# Designing a nanobody against a Klebsiella DUF7681 family protein

Target, a DUF7681 family protein from Klebsiella: MERMNRLKGVSWHFCSLLDTEREVATAEVVESGSQAETDRAEALRCMAIARTKMQEACMWACRAVARPDADC

Starting nanobody, numbered sequentially along its chain: QVQLVESGGGLVQAGGSLRLSCAASGITFRLSVMGWYRQAPGKERELVAGIGAVRGNTYYADSVKGRFTISRDNAKNTVYLQMNSLKPEDTAVYYCAATDVARRGKEYWGQGTQVTVSS

Predicted structure:
Amino acid sequence: MERMNRLKGVSWHFCSLLDTEREVATAEVVESGSQAETDRAEALRCMAIARTKMQEACMWACRAVARPDADC
Amino acid sequence: QVQLVESGGGLVQAGGSLRLSCAASGITFRLSVMGWYRQAPGKERELVAGIGAVRGNTYYADSVKGRFTISRDNAKNTVYLQMNSLKPEDTAVYYCAATDVARRGKEYWGQGTQVTVSS
Repeated sequence: MERMNRLKGVSWHFCSLLDTEREVATAEVVESGSQAETDRAEALRCMAIARTKMQEACMWACRAVARPDADC
Repeated sequence: QVQLVESGGGLVQAGGSLRLSCAASGITFRLSVMGWYRQAPGKERELVAGIGAVRGNTYYADSVKGRFTISRDNAKNTVYLQMNSLKPEDTAVYYCAATDVARRGKEYWGQGTQVTVSS
């Protein structure tokens, strides 16, 4: 229980930092059609992927701590 | 000079309520992920409640869900923890923490405020 709460808290904190980084990137003033606009779009895409991957990692880590049967 | 100043701790009877406040200065509060941690003697510090900067999404440890509520007021640079239905096992030093994205994700901690719940 306590070990799973620690994992969940870390995952929540990481995801919240990513949400904040996405806000900062979204608020950047960039020229339409510029390379900076393209770079910002790629950064936003990467952060969304990172958020999803953190959630997946947390699921697997919690499963490991819970020691379920092989079939669930 | 970053300062996180906690207040609102004290001694309370089981079943009672307390409201903790954390006034922040010197950080970019609207871009800071805020959290309340606690540490009881002989135990590791644990995240009790957290609140995100952008969406205001919250986190609660299972042990406090339904009893504690975190909130933030960006106009006052202050985060709150409303603690209801307090139990002796909630006795700990409570720390406010901030992770400021505008300052490269640096973590800042308050000095802590003692919460003691008597049976």

Every structure described here, and every gain, loss or lack of change, is computed rather than measured.

## Design 1

The starting nanobody is the first parent sequence, the running best against which a design is compared. What does Gly50→Ser in CDR2 do?

Predicted affinity falls sharply. Gly50 only grazes the target's Trp12, and with serine there the model cannot place the nanobody reliably. There may be too little room for a side chain at this spot. Glycine stays.

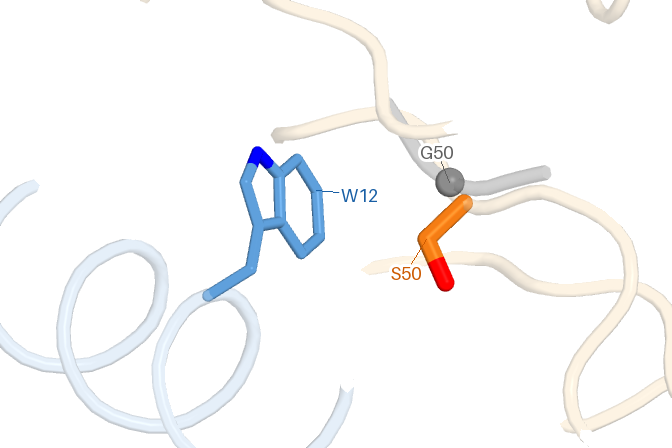
Gly50→Ser beside the target's Trp12, with the old side chain gray, the new one orange and target residues blue. The close-ups each come from a single predicted structure, whose polar contacts are dashed; only those that persist from model to model count as bonds in the text.

## Design 2

What happens when Tyr59→Phe removes a hydroxyl group from CDR2?

The design is expected to be a stronger binder, and it becomes the parent sequence. Tyr59 lies against the target's Lys8, Gly9 and Trp12 and hydrogen bonds to the backbone of its Asn5. Phenylalanine keeps the packing and gives up the bond. The ring seems to be what matters, perhaps because the hydrogen bond does not repay the cost of taking the hydroxyl out of water.

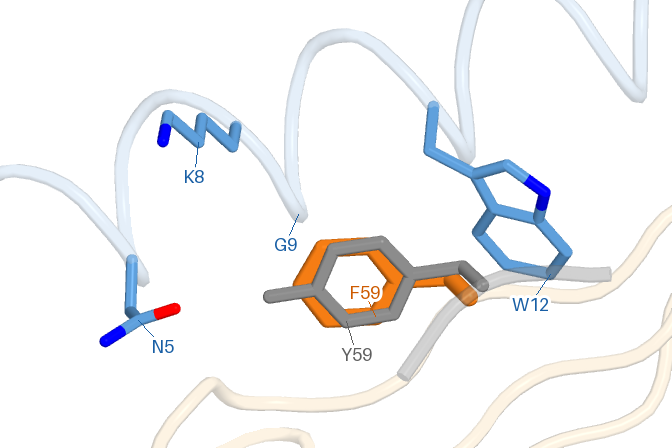
Tyr59→Phe with the target's Asn5, Lys8, Gly9 and Trp12.

## Design 3

How does the smaller, more polar side chain of Leu31→Thr fare in CDR1?

The predicted effect is negative, so leucine is kept. Leu31 covers the target's Thr20 and Val24, whereas threonine reaches only Thr20. Elsewhere, the binder's Val33 picks up the target's His13, and its Asp62 loses the target's Met1. The lost hydrophobic contact with Val24 is a plausible cause.

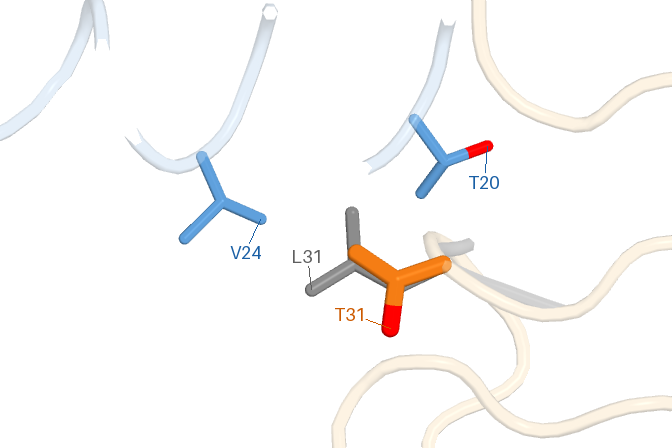
Leu31→Thr with the target's Thr20 and Val24.

## Design 4

What comes of pairing Gly56→Leu with the reversion Phe59→Tyr, both in CDR2?

Predicted affinity is about unchanged, and neither mutation is adopted. Position 56 has no lasting contact with the target as either residue, while Tyr59 recovers its bond to the target's Asn5 backbone. The binder's Val33 also meets the target's His13, and the backbone of its Asn57 bonds to the target's Trp12. Since tyrosine did less well than phenylalanine earlier, Leu56 may be compensating indirectly.

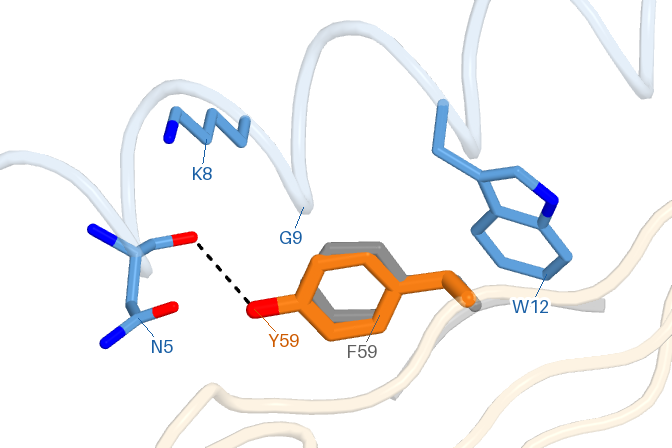
Phe59→Tyr with the target's Asn5, Lys8, Gly9 and Trp12.

## Design 5

How does the nanobody respond to Leu31→Ile in CDR1 together with Val101→Phe in CDR3?

By the model, it is far less likely to bind, and both mutations are dropped. In the parent sequence, Leu31 rests on the target's Thr20 and Val24, and Val101 on its Thr20 and Glu21. The mutant yields no dependable complex. Earlier branching at 31 or a bulky ring at 101 could spoil the fit around Thr20, but their effects cannot be separated.

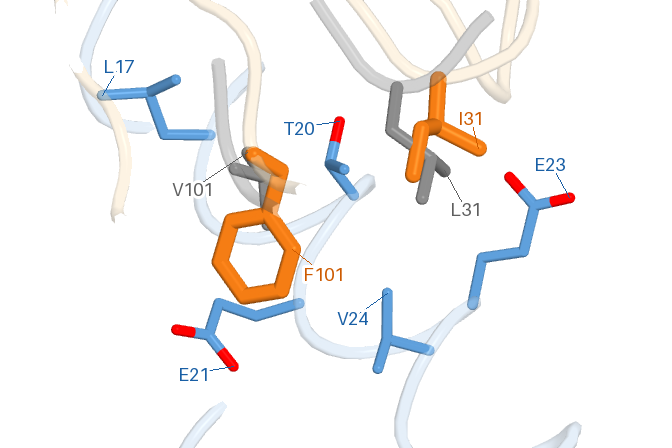
Val101→Phe and Leu31→Ile with the target's Leu17, Thr20, Glu21, Glu23 and Val24.

## Design 6

What is the effect of Gly50→Ala, which adds a single methyl group to CDR2?

The design scores below the parent sequence in the model and is set aside. Alanine does press against the target's Trp12, and the binder's Asn57 and Thr58 backbone gain contacts with that residue too. However, Leu47 in the binder's framework loses its hold on Trp12. Taken with the serine result, this suggests that even a small side chain disturbs how the tryptophan is seated.

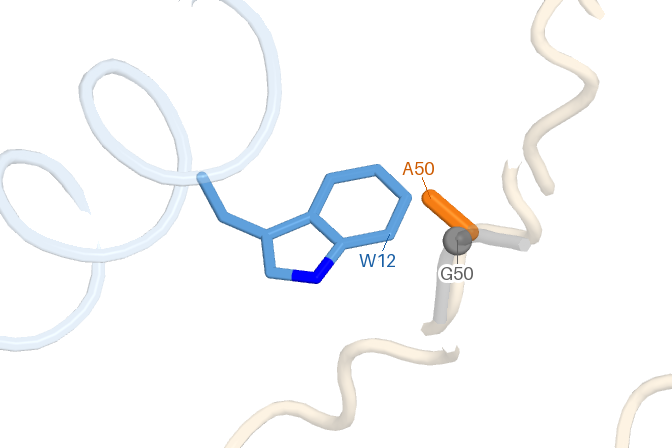
Gly50→Ala beside the target's Trp12.

## Design 7

What follows from combining Val33→Leu in CDR1 with Glu107→His in CDR3?

A weaker binder is expected, so the parent sequence stands. Val33 touches the target's Trp12, Ser16 and Leu17, and leucine trades Trp12 for His13. Glu107 brushes the target's His13, while histidine makes no persistent contact. The binder's Thr99 also loses the target's Leu17, although its Asn57 backbone gains a bond to Trp12. The longer leucine may disrupt this packing, but either mutation could be responsible.

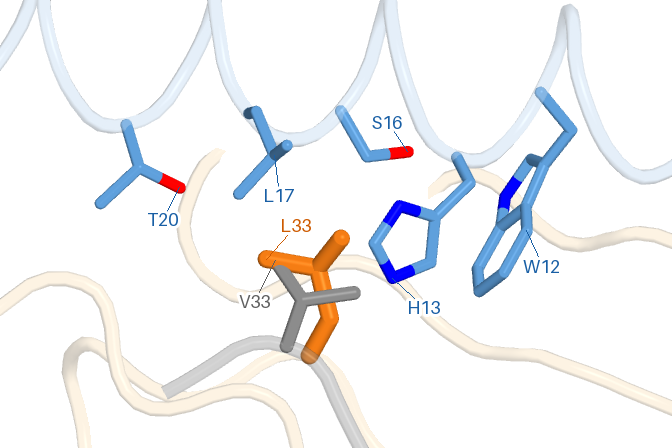
Val33→Leu with the target's Trp12, His13, Ser16, Leu17 and Thr20.

## Design 8

Where does Phe59→Tyr in CDR2 lead when it comes with Gly105→Tyr in CDR3?

The predicted effect is roughly neutral, and the pair is not carried forward. Tyr59 again bonds to the target's Asn5 backbone. Gly105 has no stable contact, but tyrosine there lies against the target's Leu17 and Glu21 and hydrogen bonds to Glu21. The binder's Val33 adds the target's His13. A benefit at 105 might be cancelling a cost at 59, though Tyr105 is not tested alone.

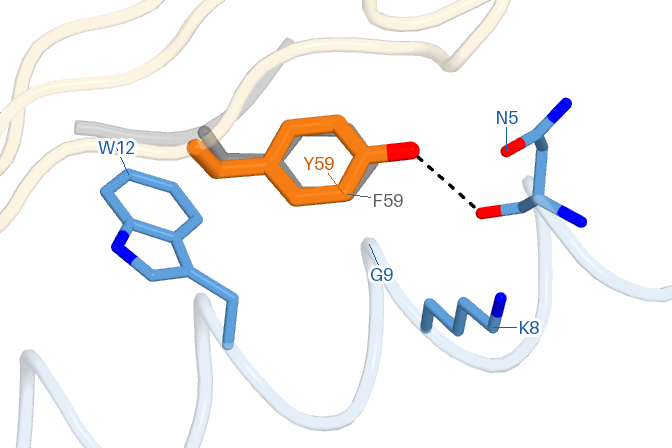
Phe59→Tyr with the target's Asn5, Lys8, Gly9 and Trp12.

## Design 9

What does Phe59→Met, which swaps a ring for a flexible chain, do in CDR2?

Predicted affinity falls, and phenylalanine remains. Methionine touches the same target residues, Lys8, Gly9 and Trp12, so the contacts alone do not explain the drop. A flat, rigid ring may cover the helix surface at Gly9 better and lose less freedom of movement on binding.

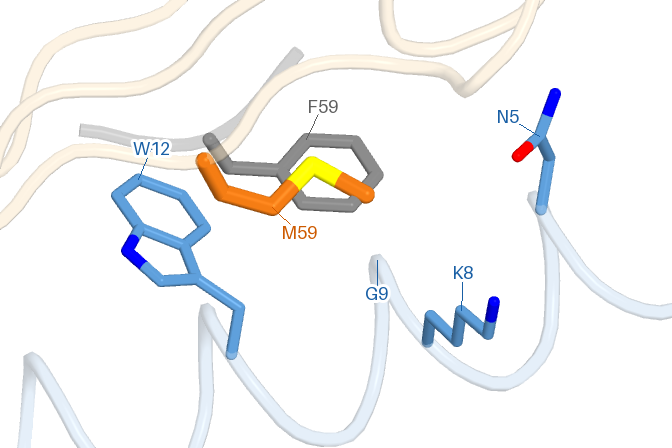
Phe59→Met with the target's Asn5, Lys8, Gly9 and Trp12.

## Design 10

How do Ala53→Ser in CDR2 and Thr99→Phe in CDR3 work out together?

The predicted effect is strongly negative, and both are discarded. Ala53 only skims the target's Thr20, whereas serine hydrogen bonds to it, and the binder's Asn57 backbone gains a bond to the target's Trp12. Thr99 bonds to the target's His13 and nestles against His13 and Leu17; phenylalanine retains only the His13 packing. Those losses make position 99 the likelier cause, without clearing Ser53.

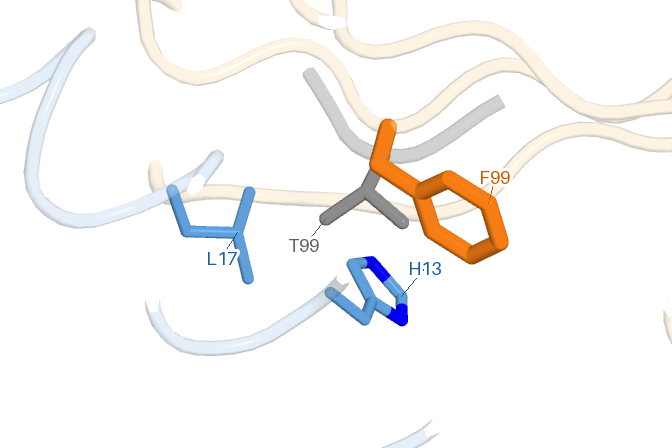
Thr99→Phe with the target's His13 and Leu17.

## Design 11

What does Ile51→Thr change in CDR2?

The design scores about level with the parent sequence in the model, and isoleucine is retained. Both residues make only marginal contact with the target's Trp12, which may explain the tolerance. A new contact between the binder's Val54 and the target's Asp19 brings no evident benefit.

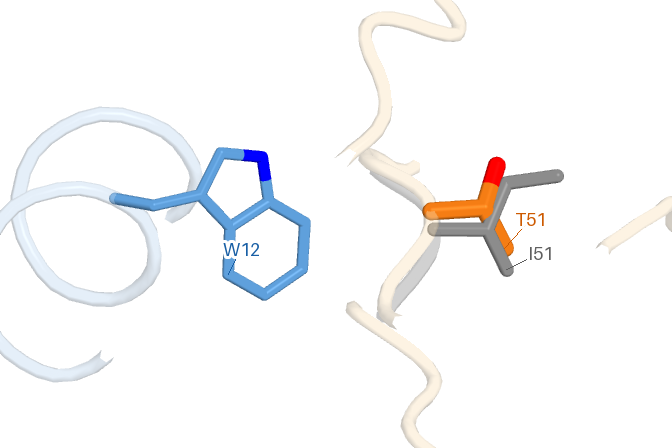
Ile51→Thr near the target's Trp12.

## Design 12

What happens when Thr99→Lys puts a positive charge into CDR3?

The design is expected to be a much weaker binder and is not kept. Threonine fits against the target's His13 and Leu17 and bonds to His13, but with lysine no trustworthy binding arrangement emerges. Alongside the phenylalanine design, this suggests a snug site suited to a short hydrogen-bonding residue, with little room for length, bulk or charge.

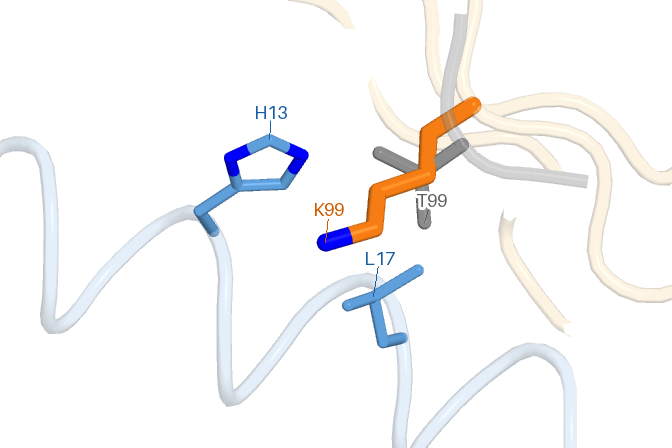
Thr99→Lys with the target's His13 and Leu17.

## Design 13

What results from the neighboring CDR2 mutations Arg55→Lys and Gly56→Leu?

Predicted affinity rises, and both enter the parent sequence. Arg55 hardly reaches the target's Asp19, whereas lysine lies against it and forms a salt bridge, despite the nearby positive charges of the target's Arg22 and Arg51. Leu56 still has no lasting target contact, but the binder's Val33 gains His13 and its Asn57 backbone bonds to Trp12, as in design 4. The salt bridge may help, and so may a loop shaped by replacing flexible glycine. Neither mutation can take sole credit.

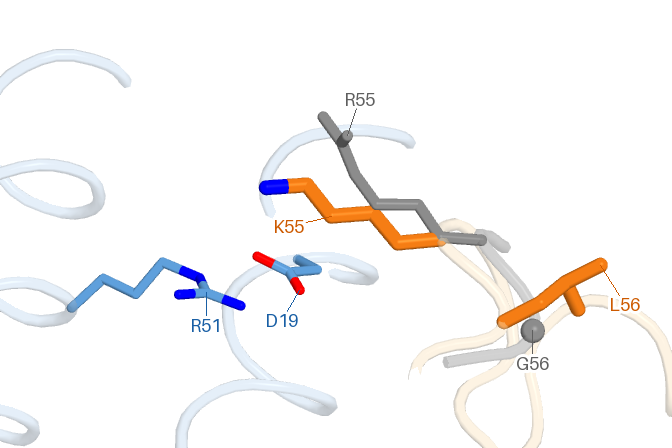
Arg55→Lys and Gly56→Leu with the target's Asp19 and Arg51.

## Design 14

How does Ile51→Val, which shortens a CDR2 side chain, compare?

By the model, binding is about as likely as before, and the parent sequence is unchanged. Valine, like isoleucine and threonine, scarcely meets the target's Trp12. The binder's Asp62 gains a hydrogen bond to the target's Asn5 without shifting the outcome. Position 51 appears to contribute little directly.

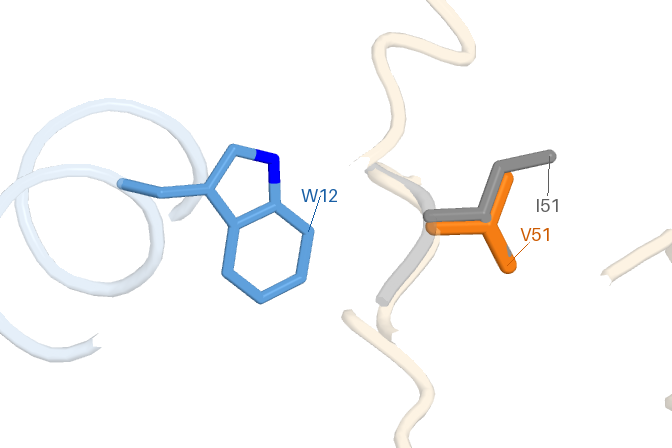
Ile51→Val near the target's Trp12.

## Design 15

What does Gly105→Trp do in CDR3?

It is expected to make a stronger binder, and it joins the parent sequence. Where glycine offers no consistent contact, tryptophan spreads over the target's Phe14, Leu17 and Glu21 and hydrogen bonds to Glu21. Its broad indole ring probably buries hydrophobic surface while the ring NH suits the acidic neighbor. It also reaches Phe14, which tyrosine in design 8 does not.

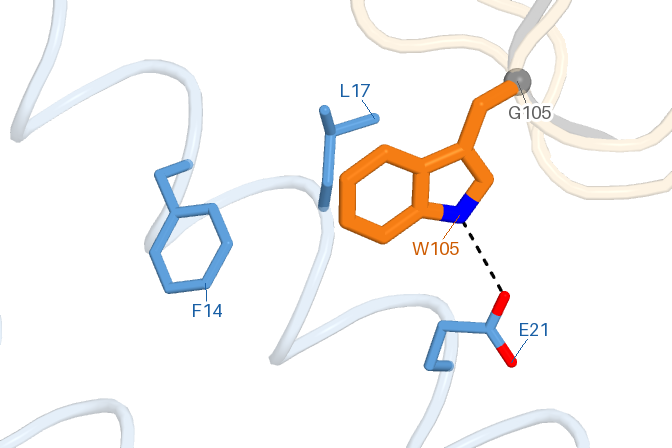
Gly105→Trp with the target's Phe14, Leu17 and Glu21.

## Design 16

What is the outcome of Gly50→Lys together with Lys55→Arg, both in CDR2?

The design scores far below the parent sequence in the model, so neither is retained. Arg55 preserves the salt bridge to the target's Asp19. Lys50 contacts the target's Trp12 and His13 and bonds to His13, but its surroundings rearrange. The binder's Leu47 loses the target's Gly9 and Trp12, its Asn57 exchanges a backbone bond to Trp12 for packing, and its Thr58 backbone bonds to Trp12 instead. The resemblance to the alanine design points to crowding at 50, although Arg55 may contribute.

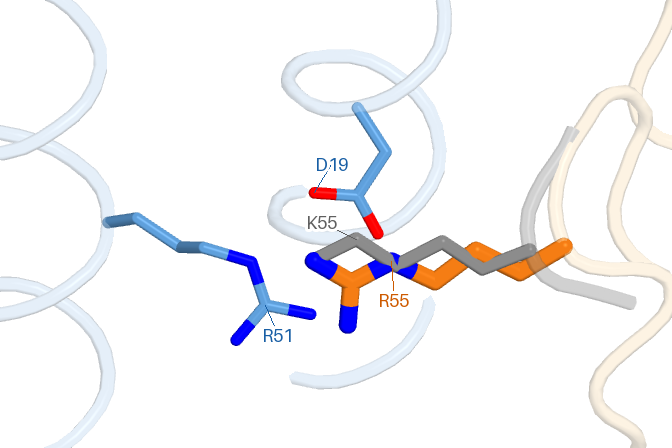
Lys55→Arg with the target's Asp19 and Arg51.

## Design 17

How does Val33→Leu in CDR1 fare on its own?

Its predicted effect is negative, and valine stays. Val33 now spans the target's Trp12, His13, Ser16 and Leu17. Leucine again loses Trp12, and the binder's Trp105 loses the target's Phe14. This isolates a cost that design 7 could only suggest: the extra length seems to unsettle a close fit against the helix.

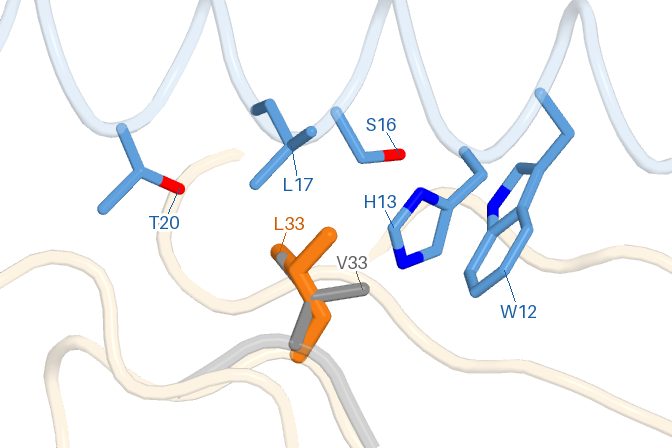
Val33→Leu with the target's Trp12, His13, Ser16, Leu17 and Thr20.

## Design 18

What happens with Gly50→Arg in CDR2 and Trp105→Arg in CDR3?

Predicted affinity falls steeply, and both mutations are rejected. The model finds no convincing complex, so there are no new contacts to inspect. Arginine at 50 probably crowds the target's Trp12, and the other mutation removes the ring covering the target's Phe14, Leu17 and Glu21. Either could account for the loss.

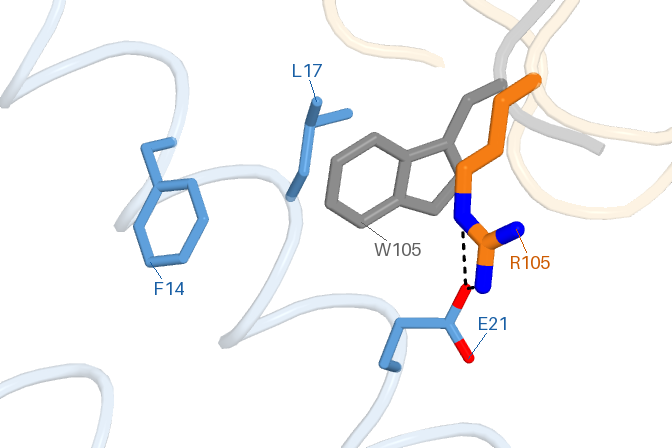
Trp105→Arg with the target's Phe14, Leu17 and Glu21.

## Design 19

What does the added charge of Thr58→Lys do in CDR2?

Predicted affinity holds about steady, and threonine is left in place. Both residues have only a glancing contact with the target's Trp12. The side chain may point mostly into solvent, where a charge is easily accommodated.

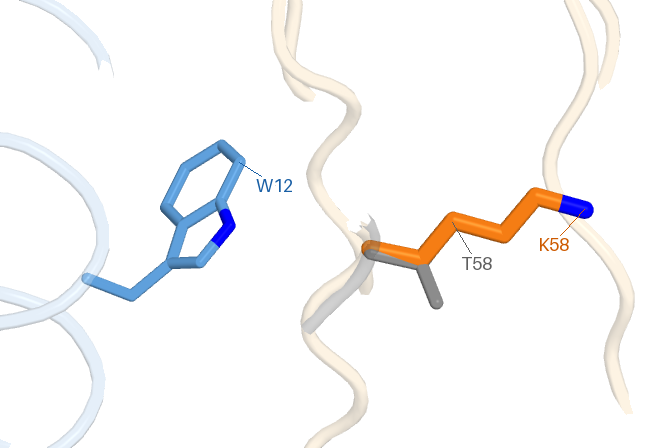
Thr58→Lys near the target's Trp12.

## What the predictions favor

The best design is design 15, which carries Tyr59→Phe, Arg55→Lys, Gly56→Leu and Gly105→Trp. It is expected to be a much stronger binder than the starting nanobody, though confidence in its modelled interface is only moderate.

Final nanobody: QVQLVESGGGLVQAGGSLRLSCAASGITFRLSVMGWYRQAPGKERELVAGIGAVKLNTFYADSVKGRFTISRDNAKNTVYLQMNSLKPEDTAVYYCAATDVARRWKEYWGQGTQVTVSS

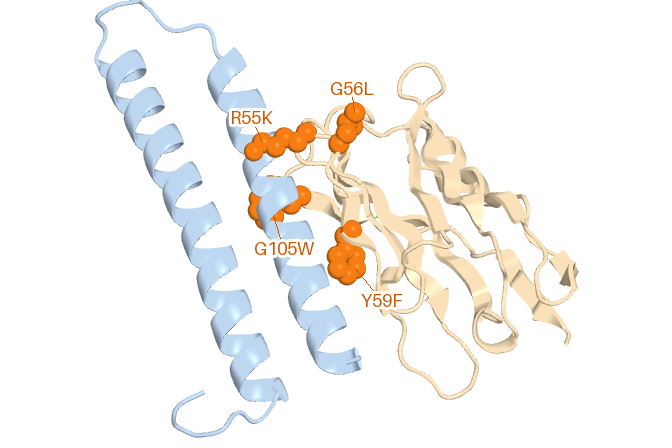
The whole final complex, with the target pale blue, the binder pale orange and side chains that differ from the start as orange spheres.

The predictions favor close packing along the target's helical surface from Lys8 to Val24, with an aromatic residue on either side of a compact center. The binder's Phe59 covers the target's Lys8, Gly9 and Trp12, helped by framework Leu47. Its Trp105 covers the target's Phe14, Leu17 and Glu21. Between them, the binder does best with glycine at 50, valine at 33 and a short, hydrogen-bonding threonine at 99.

Farther along, the binder's Leu31 supplies hydrophobic reach to the target's Val24, while its Val54 and Val101 flank the target's Thr20. Lysine at binder position 55 pairs with the target's Asp19 and is favored in combination with Leu56. Binder positions 51 and 58 tolerate the substitutions tried but gain nothing from them.

The predictions argue against a side chain at 50, extra length at 33, a long or bulky residue at 99, a shorter polar residue at 31 and loss of the ring at 59. New hydrogen bonds appear to be worth little when they come at the expense of the packing around the target's Trp12, His13 and Leu17.